# A minibinder at the surface of a Curtobacterium oxidase family protein

We begin with an 89-residue minibinder that lays three strands and a helix against a pyridoxamine 5'-phosphate oxidase family protein from Curtobacterium.

Target sequence: MEAAATGPSNEAKDPRAQGAGGLDANPLDELVVTLDADQCWERLHRSRIARVAFRTQESLEIIPVNYVTETRKLAFATSSSVILDAVHSGREILMEVDEHDGWTAWSVVARGTAHIPDTRHVTAQRIRSMLATPKRATVVLEPTSVTGRLFDQAAP

Starting design: MSKEIIKELAKLLAKEIKEISKEYKVPELKGQLTYNGFEGEYELWFSFLDGKGTPHFIVIFLDGSVSKEDAKELLEAVVEYFNENYANN

The predicted pose of the binder on its target:
Amino acid sequence: MEAAATGPSNEAKDPRAQGAGGLDANPLDELVVTLDADQCWERLHRSRIARVAFRTQESLEIIPVNYVTETRKLAFATSSSVILDAVHSGREILMEVDEHDGWTAWSVVARGTAHIPDTRHVTAQRIRSMLATPKRATVVLEPTSVTGRLFDQAAP
Amino acid sequence: MSKEIIKELAKLLAKEIKEISKEYKVPELKGQLTYNGFEGEYELWFSFLDGKGTPHFIVIFLDGSVSKEDAKELLEAVVEYFNENYANN
């Protein structure tokens, strides 16, 4: 089999001079701003859906959840055995949240380990016709890091 | 659902929350409403801080037939009743 002609190259970022007419075409440049912790939490407090990411023995998993926040913790309820196994085994959990509004977008990632607290049972018999069958565990993430970015999106 | 029925259910829920939280002094109960689109159900998330400042969560999963308006009214009624009758301040 012939070796590819390409060295790794000198595919140098040839100087693509903007001599293409001096037009102010700036098609895909984006401004990226790093969010500080307060800015990250302000966005986390206002959003409702996160993607939970973690390793298994066989895979990397990403699963969406609805969440709430309190005092720089994130919490969600899940029946996913894959998530619950990761939590019980002490694996690192990431929760990523993002939103877009046509002109800007932001993304925040919270990382740490999570736990399933003991106190979670409401058994009021007189309201059971309004209650869903309890089949979900509550997971609480206390992040060891929260990082975020804000960027300006080009119009399509 | 009538406002009076919601108020009666709120009293029952607040009492259950008091029982769950009985080992703590709860100065204030907070409530958050969320919609779990994956289950098609509203969730009532209640929280309080214990004496060490640690947050505790209590979640109630509502049946999919419960409307947003009823869920919100129930949430608010539970928080109001708990804080008037059971909060330790």

All structures and binding outcomes here are computed, not measured, with outcomes reflecting how a model scores the interface.

The binder's W45 and F57 rest on the target's strands around V68 and A75. Its E41 and E43 form salt bridges with target R136, and its K30 pairs with target E70. Its first helix lies along the target from H121 to M130.

Each trial mutates the best binder so far, which we call the reference.

## The strand edge and nearby loops

Trial 1 is G37->I, at a loop glycine whose backbone hydrogen-bonds to target N66. The score is essentially unmoved, so glycine stays. Isoleucine keeps that bond, which needs no particular side chain, and adds no packing of its own.

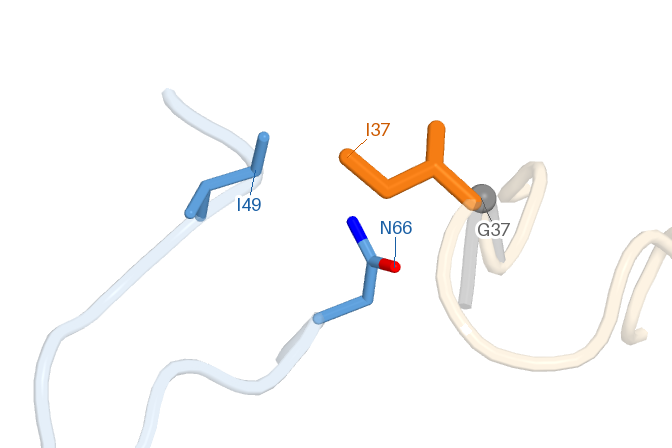
G37->I beside target I49 and N66, with the old side chain gray, the new one orange and target residues blue. Here and below, any dashes link polar atoms that lie close in one sampled model; the text goes by what most predictions agree on, which may be fewer bonds.

In trial 2, E39->L replaces a loop glutamate lying against target R136. The modelled interaction gets weaker. Leucine still touches the arginine, but probably misses the benefit of an opposite charge.

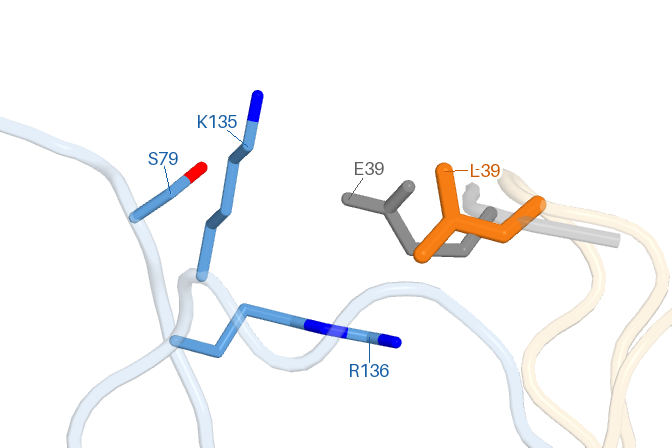
E39->L with target S79, K135 and R136.

Trial 3 makes Q32->F in the first strand, where glutamine contacts target V68 and hydrogen-bonds to the T69 backbone. The calculation disfavors it. The ring only grazes the target and cannot make that bond, and binder Y35 loses its backbone bond to target N66. This edge seems to need polar pairing more than bulk.

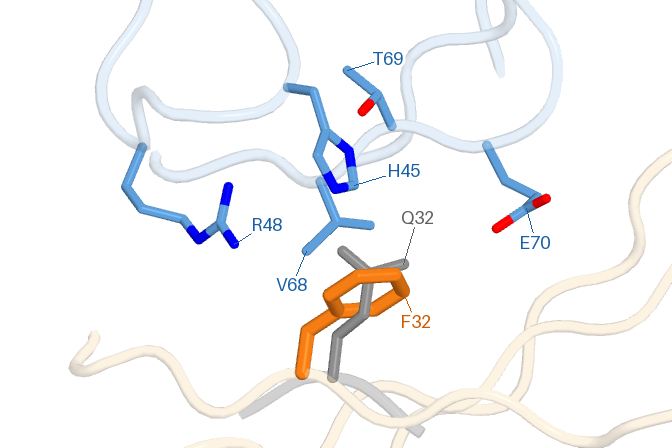
Q32->F near target H45, V68, T69 and E70.

Trial 4, D63->N, concerns a loop aspartate that leans on target M130 and shares a backbone hydrogen bond with it. The result is about even, and aspartate remains. Asparagine adds bonds to the backbone of target S129 and M130 and touches A132, so extra contacts need not mean a predicted gain.

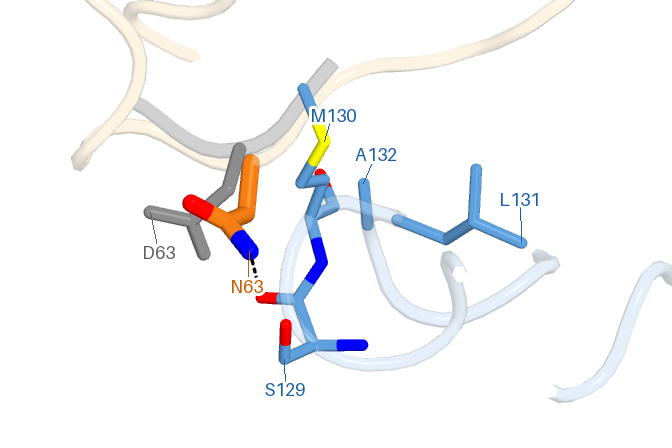
D63->N alongside target S129 through A132.

## The helix and the sheet face

Trial 5 pairs I20->E, at a helix residue resting on target H121, with S47->Q, at a strand serine hydrogen-bonded to target E70. The pair is inferior by the score. Glutamate shifts to target T119 and R120, while glutamine loses the bond to E70. Either mutation could be responsible.

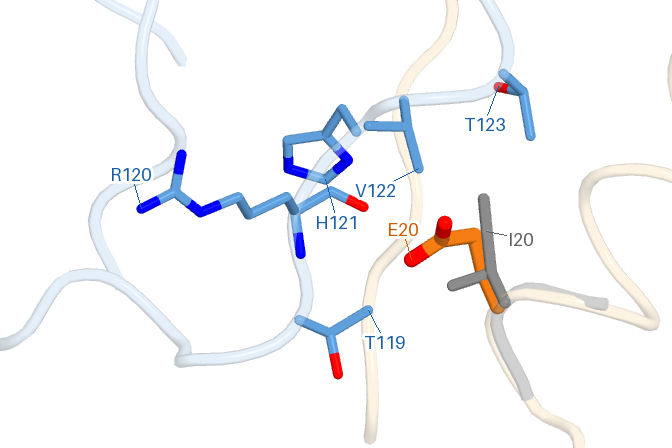
I20->E beside target T119 through T123.

Trial 6 combines G37->I with V59->P. The glycine bonds to target N66, and the valine, in the third strand, only skims target R120 and T138. The modelled interaction gets stronger, and both mutations enter the reference.

Binder I37 and F38 now lie against target I49, and binder N36 meets target N66, although S47 loses its bond to target E70. Proline itself makes little contact. Since G37->I alone was neutral, proline may adjust the sheet so that the loop reaches I49, but we never see it tested alone.

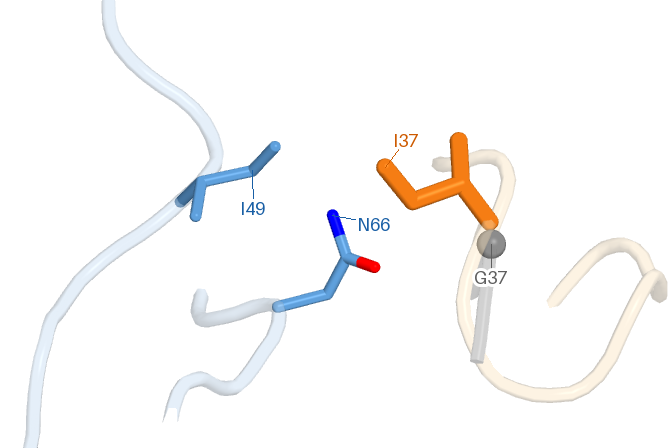
G37->I with target I49 and N66.

In trial 7 we have F57->I and D63->V. The phenylalanine spans target V68, E70, K73, A75 and V140, and the aspartate holds target M130. This combination is disfavored by the calculation. Isoleucine hardly reaches the ring's patch, while valine moves to target L131, A132 and T133. Lost aromatic packing is a plausible cause, though the two effects are not separated.

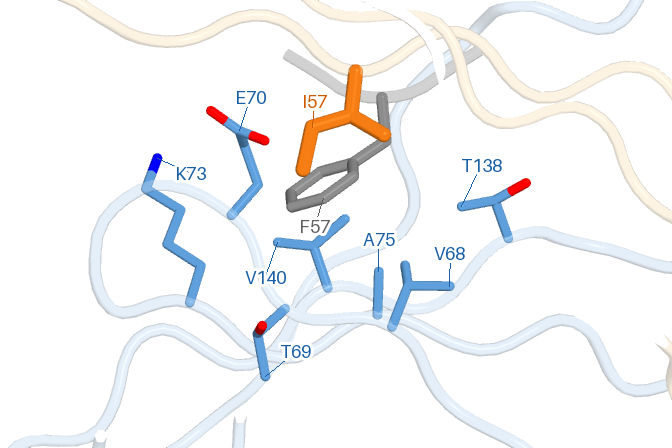
F57->I among target V68, E70, K73, A75 and V140.

Trial 8 is L13->I, at a helix leucine now only lightly touching target V122, A124 and L131. It is superior by the score, and we carry it forward. Isoleucine just brushes V122, while binder E16 gains a hydrogen bond to target T123. The benefit may be indirect, through how the helix sits.

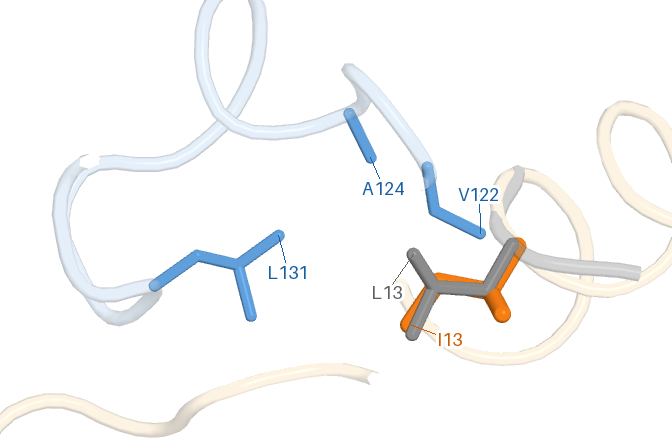
L13->I near target V122, A124 and L131.

## Around target M130

Trial 9 brings D63->P to the aspartate that contacts target M130 and bonds to its backbone. The calculation favors proline, which joins the reference. The backbone bond disappears, proline settles against target L131, and binder F61 picks up target T133. A stiffer loop with a nonpolar contact may outweigh the lost bond.

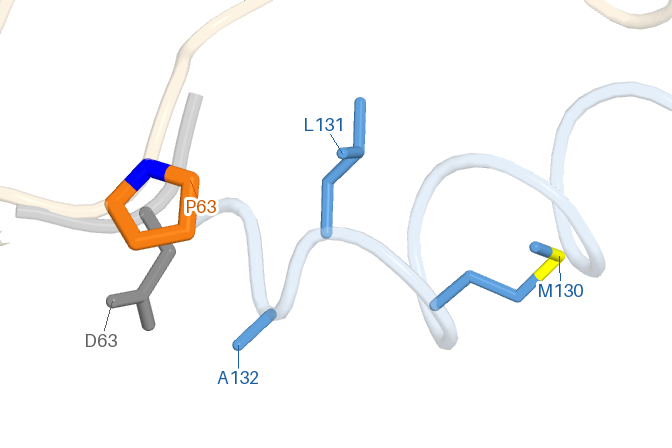
D63->P with target M130, L131 and A132.

Trial 10, L12->I, changes a helix leucine now lying on target M130. We see no appreciable difference, and leucine is kept. Isoleucine makes the same contact, suggesting that either hydrophobic shape serves.

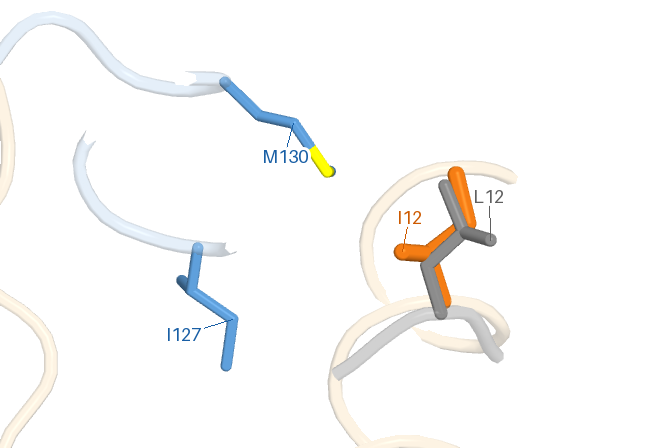
L12->I beside target I127 and M130.

## The patches at target I49 and E70

Trial 11 makes I37->S, where isoleucine touches target I49 and bonds through its backbone to N66. The modelled interaction weakens. Serine preserves the bond but loses I49, which suggests that the hydrophobic side chain contributes in this reference.

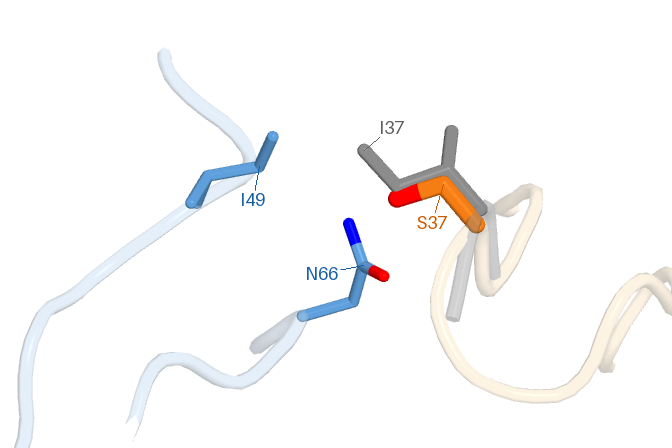
I37->S with target I49 and N66.

In trial 12, S47->R replaces a serine that now scarcely meets target E70. By the score, arginine is inferior. It does form a salt bridge with E70, but binder Q32 loses its bond to the target T69 backbone. That bond also vanished in the variant containing S47->Q, so longer side chains here may disturb the neighboring strand.

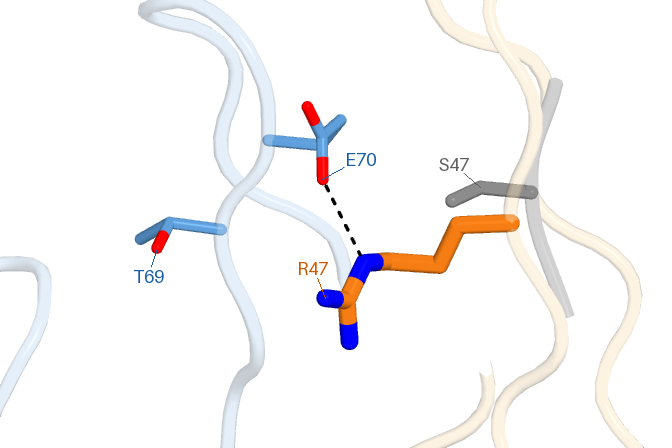
S47->R near target T69 and E70.

Trial 13, I37->N, again replaces the isoleucine against target I49. Asparagine is disfavored by the calculation. It adds a hydrogen bond to target N66 but gives up I49, and binder N36 loses its contact with N66. As with serine, a polar group seems a poor substitute for nonpolar packing.

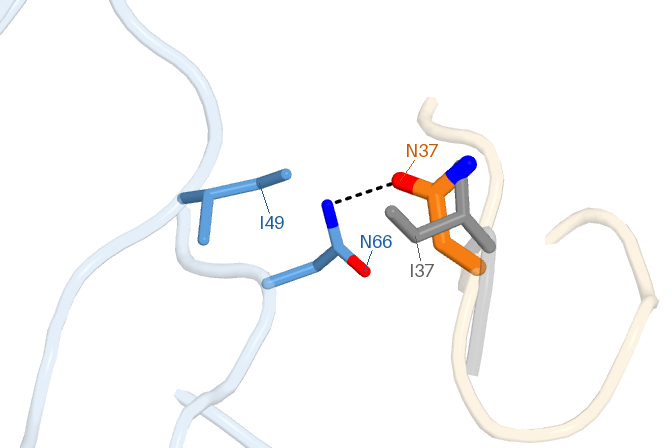
I37->N beside target I49 and N66.

Trial 14 is F57->K, at the ring covering target V68, E70, K73, A75 and V140. The modelled interaction gets far weaker. No reliable bound arrangement emerges, so we cannot describe new contacts. Presumably a flexible, charged side chain is badly suited to the nonpolar floor of this patch.

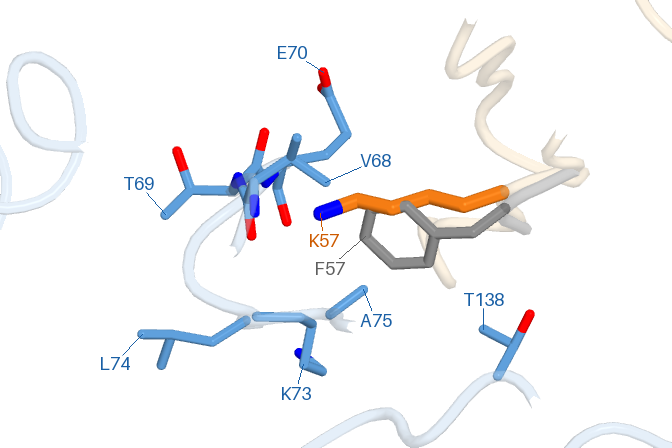
F57->K laid onto the earlier design's pose, with target V68, E70, K73 and A75.

Trial 15 makes L49->Y in the second strand, where leucine only grazes target E70 and T71. The reference remains superior by the score. Tyrosine contacts and hydrogen-bonds to both, but binder P55 loses target T71 and binder F61 loses target T133. The new contacts may come at the expense of existing ones.

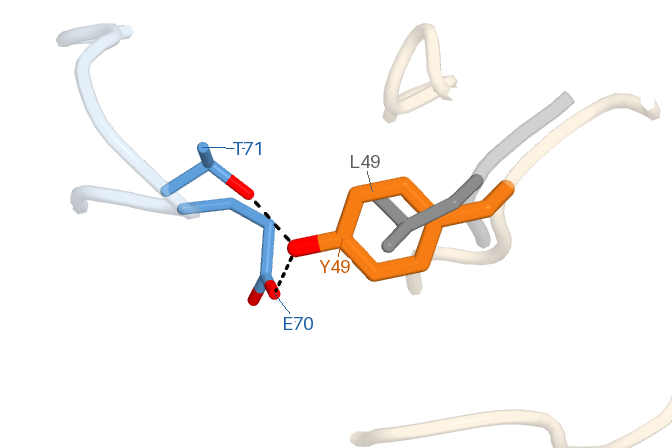
L49->Y with target E70 and T71.

## The whole interface

The best design is the reference from trial 9, carrying L13->I, G37->I, V59->P and D63->P. Its modelled interaction is far stronger than that of the start.

Its sequence is: MSKEIIKELAKLIAKEIKEISKEYKVPELKGQLTYNIFEGEYELWFSFLDGKGTPHFIPIFLPGSVSKEDAKELLEAVVEYFNENYANN

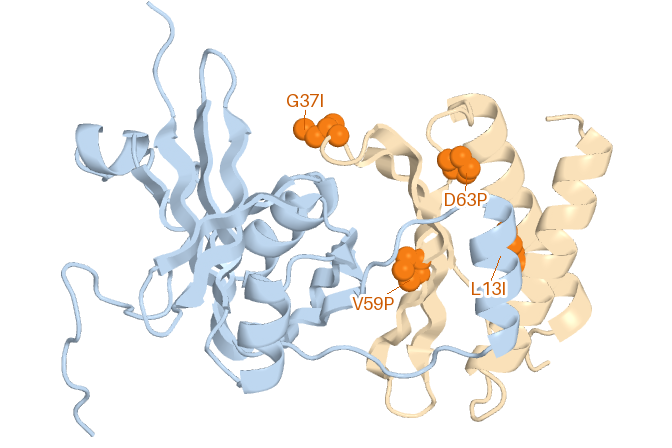
The final complex, with the target pale blue, the binder pale orange and side chains that differ from the start as orange spheres.

The predictions favor an aromatic center, with binder F57 and W45 over the target's strands and F38 and F61 alongside, though only F57 is probed here. They favor hydrophobic I37 against target I49, a hydrogen-bonding Q32 at the target T69 backbone, and acidic E39 beside target R136, where the untested E41 and E43 form salt bridges. They also favor proline at binder position 63, proline at 59 together with I37, and isoleucine at 13, perhaps for their effects on shape.

They disfavor a lysine in place of the binder's ring at 57, small polar residues at 37, and nonpolar replacements at 32 or 39. Larger side chains at 47 and 49 are also best avoided, even when they offer new bonds to target E70.